# Reading an antibody interface with ribosomal protein bL21

The antibody Fv studied here covers a surface of β-strands and adjoining loops on bacterial large ribosomal subunit protein bL21. This surface offers acidic side chains, exposed backbone and the end of the target's chain. All structures and binding effects below are computed rather than measured.

Target: MYAIIETGGKQLKVEEGQSIYVEKVDAADGENVTFDKVLVVGGDETKVGAPYVDGATVTASVDKQGRQQKITVFKYKPKKNYKRKQGHRQPYTKLTVDKINA

Starting design: VH: EVQLVQSGAEVKKPGESLKISCKGSGYTLTSNQVGWVRQMPGKGLEWMGYIHLSNSNARYSEKFKVQVTISADKSISTAYLQWSSLKASDTAMYYCARPPGGYSPTLALHVWGQGTLVTVSS VL: DIVMTQTPLSLSVTPGQPASISCRSSQSLVDSKGYTFLHWYLQKPGQSPQLLIYEASNRASGVPDRFSGSGSGTDFTLKISRVEAEDVGVYYCMQDRRLPDTFGQGTKVEIK

Structure prediction before any mutation:
């Protein structure tokens, strides 16, 4: 069984037990987080929302809060050593998908 | 209707290994989680951790993380609790349990196995 | 870890009389969407635990209506309006708001 959820303006396909990375959610480590914008619940029977499946949620728990590492990309032109690191590390939340409630 | 059937009671000596099982039946457990709960003799309930049968992703209470291994075999809807080297302090009743399907975001433990008594004595 | 504290730890009740069990958590068990992550279990003598109340106030299937749950935030109560002989056992509250899940110490209910 899978769900397609909307969070942070993005759609994500999720399954129970999966680790996912989402736009920062304000929650502590280990905290239960509920997503209620569920577009599709798929599996043995598939439910499609209009736009959301009524009553469906996805329960997840926070693994950690973090910031993405921006990889400094050196151009493949070896005569140019361009090191510019304007370190904007986008906040993210790592979650474990615990349950699809449908 | 979902049922959880656990393996039988075990009598072991310190230092021996052990793997006990919890098999689901009834409705399909294709993406369900199974939790483990310990009850020492005359004591209360302790949550040990849980596993997602779909991909064997396990989460542990820190107390138990180095003491046991939680594993699964999705093809037979079975979760396992395993010790590499038993201690006398591992003597307890061990339950498996799982939340229901449905719309609730909570992980309330609705279905419980019958328990497996593990006795570790010299 | 969220600490769950039950009071009393032991309760002796005359049949037909009410009983009340309190559970207090060290942190709120209600999330920003209003879901409550507090559950009550009964373990009858020699049996596996069974779910009585989920999300503070919802009776599980087959649970008699003499059982009720209430509370919010950090303070929760299980009430039995008229205790019967079959209600003997140990009652546990449990939270699943934050890993690791934690149980209260248990409240042993006996008949006088």
């Amino acid at each position: 069984m899978y769900a397609i959820i909307e969070t942070g303006g993005k759609q994500l396909k999720v399954e129970e037990g999966q680790s996912i990375y989402v736009e920062k959610v304000d929650a502590a480590d280990g905290e239960n987080v509920t997503f209620d914008k569920v577009l599709v619940v798929g599996g043995d029977e598939t439910k499609v929302g209009a736009p959301y499946v009524d009553g469906a949620t996805v329960t997840a728990s926070v693994d950690k809060q973090g910031r993405q590492q921006k990889i400094t990309v050196f151009k493949y032109k070896p005569k140019k050593n361009y090191k510019r690191k304007q370190g904007h590390r986008q906040p993210y939340t790592k979650l474990t998908v615990d349950k699809i409630n449908a | 209707e979902v049922q959880l059937v656990q393996s039988g009671a075990e009598v072991k000596k310190p230092g021996e290994s052990l793997k006990i099982s919890c098999k689901g039946s009834g409705y399909t457990l294709t993406s369900n989680q199974v939790g483990w709960v310990r009850q020492m003799p005359g004591k209360g309930l302790e949550w040990m951790g849980y596993i997602h049968l779909s991909n064997s992703n396990a989460r542990y209470s820190e107390k138990f993380k180095v003491q046991v291994t939680i594993s699964a075999d999705k093809s037979i809807s079975t979760a396992y609790l395993q010790w590499s080297s038993l201690k006398a302090s591992d003597t307890a009743m061990y339950y498996c349990a799982r939340p229901p399907g449905g719309y609730s975001p909570t992980l309330a433990l609705h279905v419980w196995g019958q328990g497996t008594l593990v006795t570790v004595s010299s | 870890d969220i600490v769950m504290t039950q009071t009393p730890l032991s309760l002796s009740v005359t049949p037909g009389q009410p009983a009340s069990i309190s559970c207090r958590s060290s942190q709120s068990l209600v999330d920003s969407k209003g879901y409550t992550f507090l559950h009550w279990y009964l373990q009858k003598p020699g049996q596996s635990p069974q779910l009585l109340i989920y999300e503070a106030s919802n009776r599980a299937s087959g649970v008699p209506d003499r059982f009720s749950g209430s509370g919010s935030g950090t303070d929760f109560t299980l009430k039995i309006s008229r205790v019967e002989a079959e209600d003997v056992g140990v009652y546990y509250c449990m939270q699943d708001r934050r890993l690791p899940d934690t149980f209260g110490q248990g409240t042993k209910v006996e008949i006088k």

Residues are numbered sequentially along each chain. The heavy chain meets the target around Gly17, Asp63 and Asp98 to Ala102, while the light chain lies along target Gly30 to Asp36.

## Variant 1: heavy His52Phe

Heavy His52, in CDR-H2, rests against target Gly17 and Asp98 and hydrogen-bonds to the latter. Is His52Phe harmful or helpful to the complex?

Prediction: Very harmful, so the starting design stays. No reliable pose emerges, leaving no contacts to explain the loss.

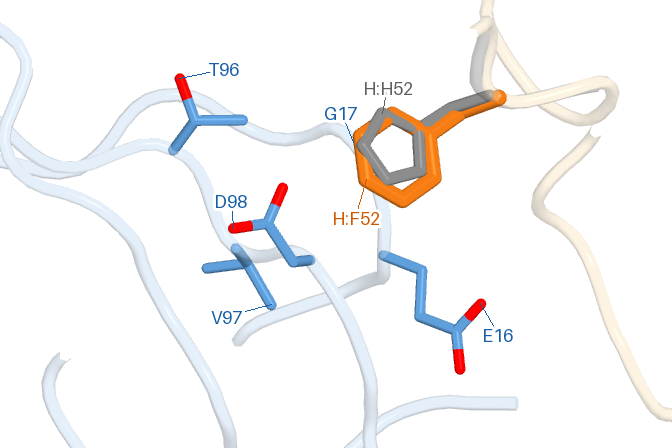
Heavy His52Phe overlaid on the earlier pose, with the old side chain gray, the new one orange and target residues, including Gly17 and Asp98, blue. Dashes in these pictures mark polar contacts in a single prediction; a bond that most other predictions lack is treated as absent in the text.

## Variant 2: heavy Tyr103Lys

Heavy Tyr103, in CDR-H3, hydrogen-bonds to target Lys47 and lies against Gly55 and Ala102. What does Tyr103Lys do to binding?

Prediction: It strengthens modelled binding and is carried forward. The lysine still touches target Ala102 but sits near the like-charged Lys47, which hardly explains a gain. Removing the ring may let the interface resettle, since new hydrogen bonds reach target Val62, Thr34 and Asn32, although one to Lys99 disappears.

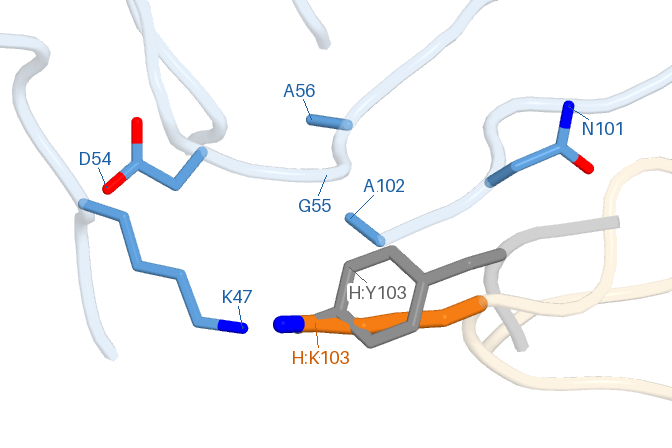
Heavy Tyr103Lys with target Lys47, Gly55 and Ala102.

## Variant 3: heavy His52Phe

With heavy Lys103 in place, heavy His52 still touches target Gly17 and bonds to Asp98. Claim: the His52Phe variant and the best design so far bind about equally. True or false?

Prediction: True, and histidine stays. Phenylalanine cannot make the hydrogen bond, but its broader contact with target Glu16, Gly17, Thr96 and Asp98 may compensate. The contacts do not explain why the same swap fares so differently in variant 1.

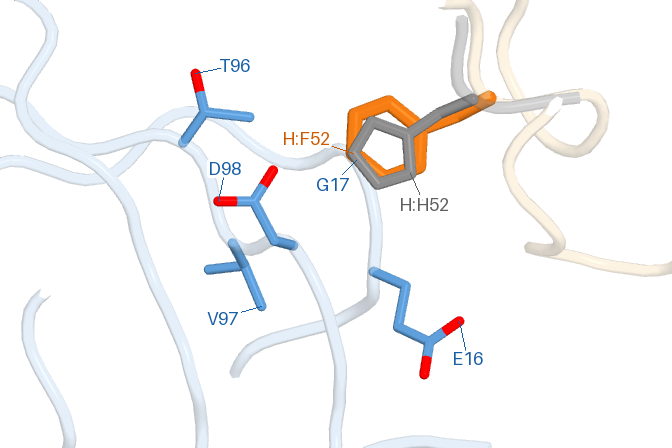
Heavy His52Phe with target Glu16, Gly17, Thr96 and Asp98.

## Variant 4: light Lys33Tyr + Arg97Lys

Light Lys33, in CDR-L1, forms a salt bridge with target Asp36, as light Arg97, in CDR-L3, does with target Glu31. Is Lys33Tyr + Arg97Lys harmful or helpful?

Prediction: Very harmful, and neither swap is kept. Light Lys97 preserves its salt bridge, but light Tyr33 offers target Asp36 only packing and a hydrogen bond, and light Tyr35 loses contact with target Thr34. The missing charge pair may matter, though neither swap is tested alone.

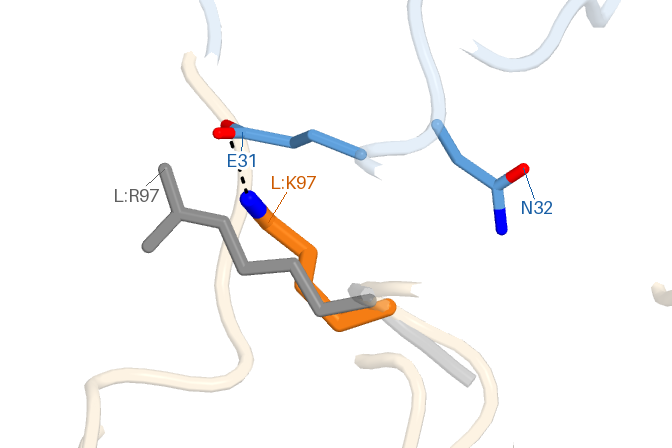
Light Arg97Lys with target Glu31 and Asn32.

## Variant 5: heavy Ser54Asp

Heavy Ser54, in CDR-H2, hydrogen-bonds to the backbone of target Glu16. What does Ser54Asp do to binding?

Prediction: Nothing notable; computed binding holds steady, and serine stays. Aspartate finds no lasting contact, suggesting that the serine's bond contributes little.

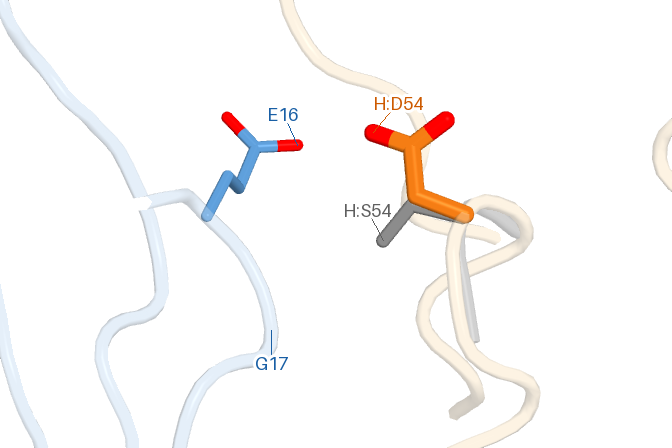
Heavy Ser54Asp with target Glu16 and Gly17.

## Variant 6: light Arg97Tyr + Asp101Tyr

Light Arg97 pairs with target Glu31 by charge and with Asn32 backbone to backbone, while light Asp101, also in CDR-L3, has no stable contact. Claim: Arg97Tyr + Asp101Tyr binds about as well as the best design so far. True or false?

Prediction: False; the variant is expected to bind better, and both swaps are adopted. Light Tyr97 lies against target Glu31, hydrogen-bonds to it and keeps the backbone pairing. Light Tyr101 only grazes target Asn32 and Asp98. Removing a negative charge near this acidic surface may help, but the credit cannot be divided.

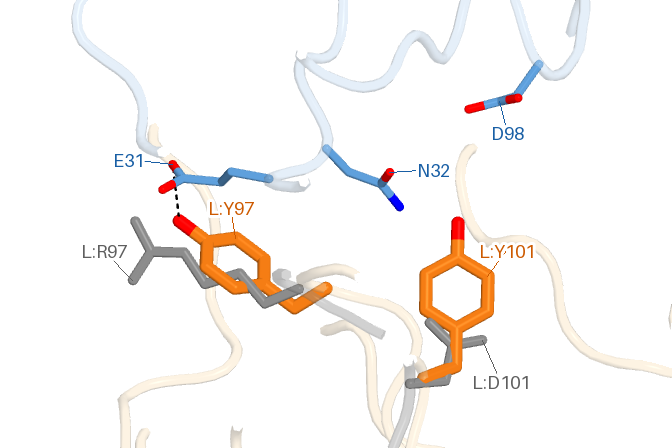
Light Arg97Tyr + Asp101Tyr with target Glu31, Asn32 and Asp98.

## Variant 7: heavy Tyr50Asn + light Tyr35His

Heavy Tyr50, in CDR-H2, packs against target Asp98 and hydrogen-bonds to it. Light Tyr35, in CDR-L1, leans on target Thr34. Is this pair of swaps harmful or helpful?

Prediction: Very harmful, so both tyrosines stay. Light His35 still touches target Thr34, but heavy Asn50 has no steady partner. Heavy Arg59 turns to target Asp98, giving up Val62, Asp63 and Thr96. This hints that the heavy swap is the costlier, without proving it.

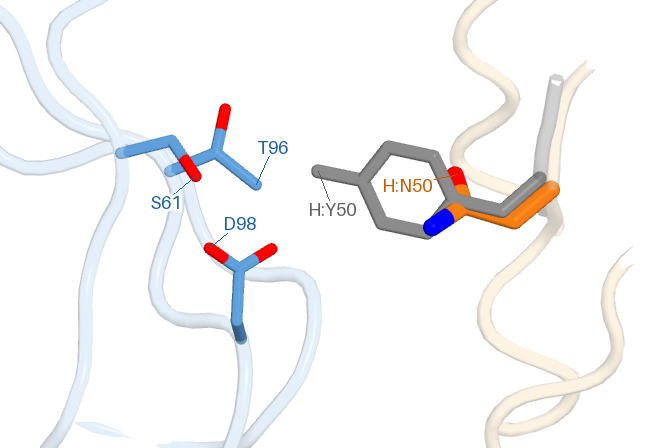
Heavy Tyr50Asn with target Ser61, Thr96 and Asp98.

## Variant 8: heavy Thr106Gln

Heavy Thr106, in CDR-H3, just brushes target Lys99. What does Thr106Gln do to binding?

Prediction: It weakens modelled binding and is dropped. Glutamine touches target Lys99 just as lightly, so the contacts give no clear reason. The compact, branched threonine may better support the loop's shape.

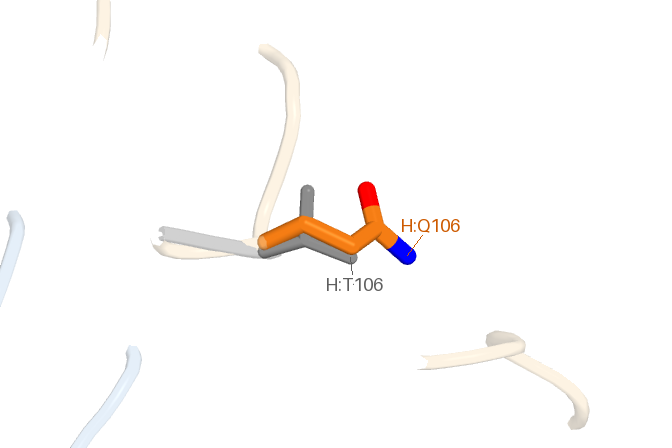
Heavy Thr106Gln, with no target residue near enough to draw.

## Variant 9: heavy Asn57Thr + light Phe37Ser

Heavy Asn57, in CDR-H2, bonds to the backbone of target Gly17, and light Phe37, in CDR-L1, rests on target Asn32. Claim: this variant and the best design so far bind about equally. True or false?

Prediction: False; computed binding is far worse, and both swaps are dropped. The antibody sits differently, with heavy Thr57 skimming target Gly30 and light Ser37 lacking steady contact. Either shortened side chain could remove a support for the earlier pose.

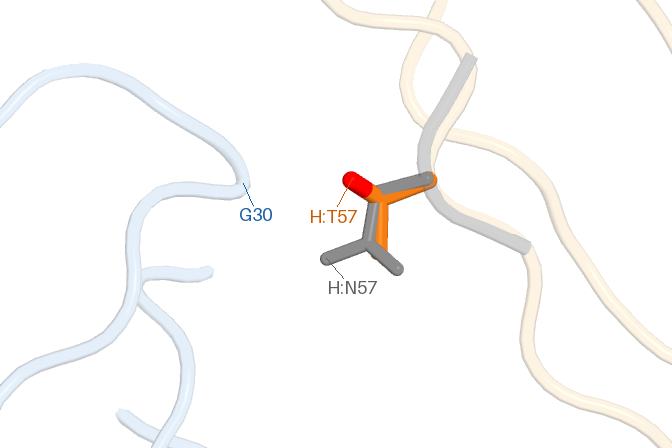
Heavy Asn57Thr with target Gly30, the earlier binder overlaid on the new pose.

## Variant 10: heavy Arg59Gly + Lys103Ala

Heavy Arg59, in CDR-H2, hydrogen-bonds to target Ser61, Thr96 and the Val62 backbone and forms a salt bridge with Asp63. Heavy Lys103 touches target Ala102. Is Arg59Gly + Lys103Ala harmful or helpful?

Prediction: Very harmful, and neither is kept. Glycine loses the arginine's whole network, heavy Tyr50 loses its bond to target Asp98, and heavy Ala103 makes only glancing contacts. The missing arginine is the likelier cause, though it is not isolated.

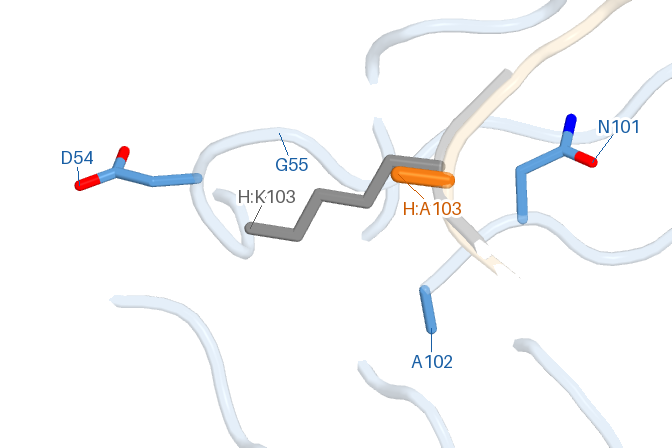
Heavy Lys103Ala with target Gly55, Asn101 and Ala102.

## Variant 11: heavy Pro100Gly + light Tyr97Arg

Heavy Pro100, in CDR-H3, scarcely reaches target Lys99, while light Tyr97 bonds to target Glu31 and the Asn32 backbone. What do these swaps do to binding?

Prediction: They strengthen modelled binding, and both are carried forward. The restored light Arg97 regains its salt bridge with target Glu31 and adds hydrogen bonds to Asn32. Heavy Gly100 stays peripheral, while heavy Gln33 recovers a bond to the target Asp98 backbone that is lost in variant 6. Charge pairing, a more flexible loop or both may be responsible.

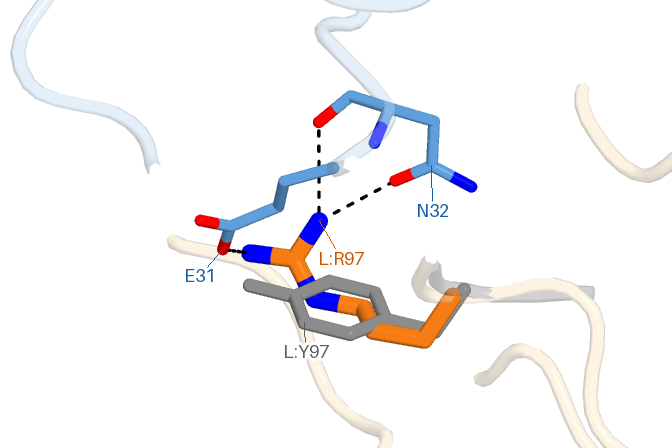
Light Tyr97Arg with target Glu31 and Asn32.

## Variant 12: heavy Gly100Glu + Pro105Thr

In CDR-H3, heavy Gly100 grazes target Lys99, and the backbone of heavy Pro105 bonds to target Thr59. Claim: Gly100Glu + Pro105Thr binds about as well as the best design so far. True or false?

Prediction: False; it is expected to bind worse and is set aside. Heavy Glu100 bonds to target Lys99 through its backbone, without a salt bridge. Heavy Thr105 loses the bond to target Thr59 and only brushes Asn101. Proline's rigidity may position the loop, but either swap could be at fault.

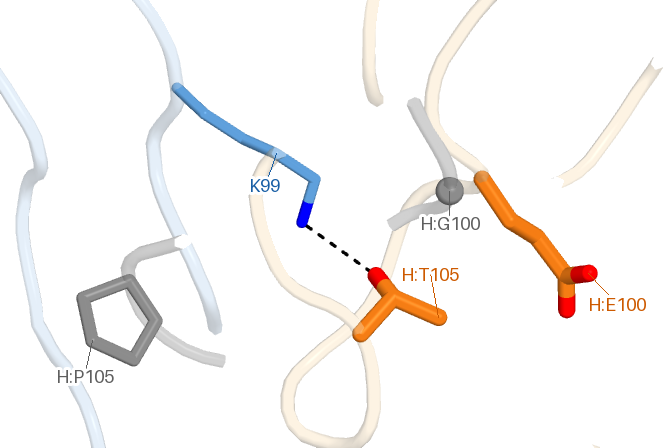
Heavy Gly100Glu + Pro105Thr with target Lys99, the earlier binder overlaid on the new pose.

## Variant 13: heavy Lys103Leu

Heavy Lys103 now lies against target Gly55 and Ala102. Is Lys103Leu harmful or helpful?

Prediction: Neither; it is roughly neutral, and lysine stays. Leucine also touches target Ala102, suggesting that an aliphatic chain suffices here without a charge.

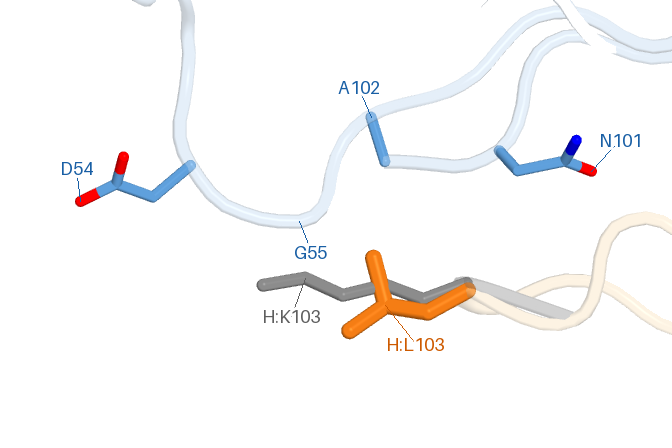
Heavy Lys103Leu with target Gly55 and Ala102.

## Variant 14: heavy Gly102Asp

Heavy Gly102, in CDR-H3, pairs backbone to backbone with target Ala102. What does Gly102Asp do to binding?

Prediction: Computed binding holds steady, and glycine stays. Aspartate trades the backbone bond for a salt bridge with target Lys99, apparently an even exchange.

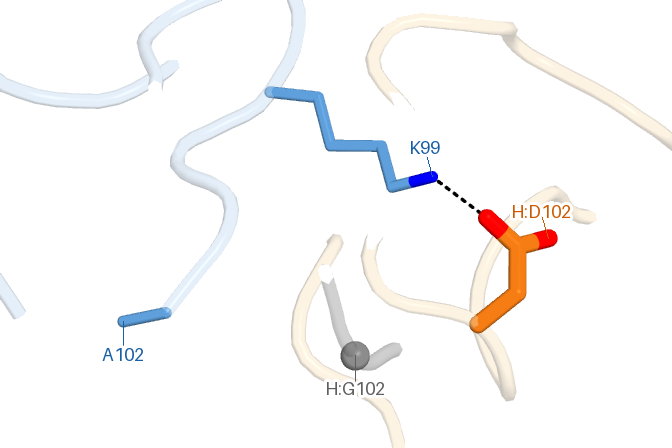
Heavy Gly102Asp with target Lys99 and Ala102.

## Variant 15: heavy Ser104Ala

Heavy Ser104, in CDR-H3, bonds through its backbone to target Lys99. Claim: the Ser104Ala variant and the best design so far bind about equally. True or false?

Prediction: False; modelled binding is worse, so serine stays. Alanine keeps the backbone bond, leaving the loss unexplained by contacts. The hydroxyl may help organize the loop itself.

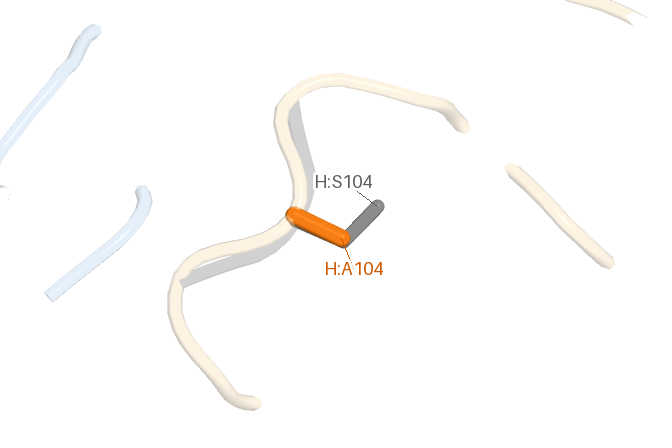
Heavy Ser104Ala, with no target residue near enough to draw.

## What this target wants from a binder

Variant 11 is the best overall and is predicted to bind far better than the start, with a confidently modelled interface. It carries heavy Pro100Gly + heavy Tyr103Lys + light Asp101Tyr.

Final design: VH: EVQLVQSGAEVKKPGESLKISCKGSGYTLTSNQVGWVRQMPGKGLEWMGYIHLSNSNARYSEKFKVQVTISADKSISTAYLQWSSLKASDTAMYYCARPGGGKSPTLALHVWGQGTLVTVSS VL: DIVMTQTPLSLSVTPGQPASISCRSSQSLVDSKGYTFLHWYLQKPGQSPQLLIYEASNRASGVPDRFSGSGSGTDFTLKISRVEAEDVGVYYCMQDRRLPYTFGQGTKVEIK

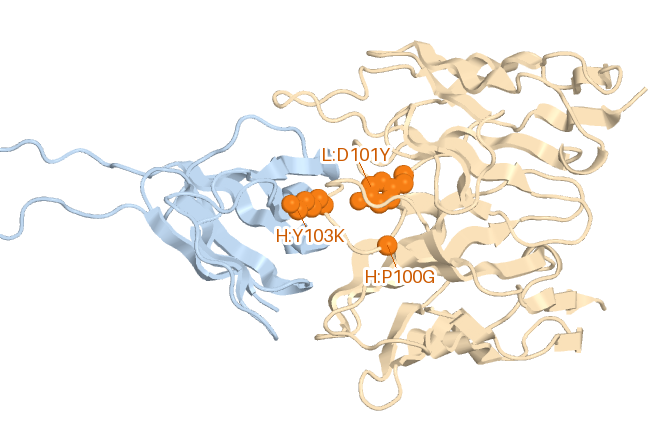
The final complex, with the target pale blue, the binder pale orange and side chains that differ from the start as orange spheres.

The predictions favor positive charges facing the target's acids: heavy Arg59 at Asp63, light Lys33 at Asp36 and light Arg97 at Glu31, where tyrosine also appears workable. They favor aromatic rings at heavy Tyr50, against target Asp98, and light Phe37, against target Asn32, along with heavy Asn57's amide at the target Gly17 backbone. Much of this evidence comes from paired swaps, as does the case for heavy Gly100 and light Tyr101, so individual contributions remain uncertain.

In heavy CDR-H3, the predictions favor lysine or leucine over tyrosine at position 103, with Ser104, Thr106 and probably Pro105 left intact. Heavy positions 54 and 102 tolerate aspartate, while heavy His52 is a safer choice than phenylalanine. The swaps to avoid are those that shorten the main contact side chains, and even small changes in the heavy Ser104 to Thr106 stretch can cost predicted affinity.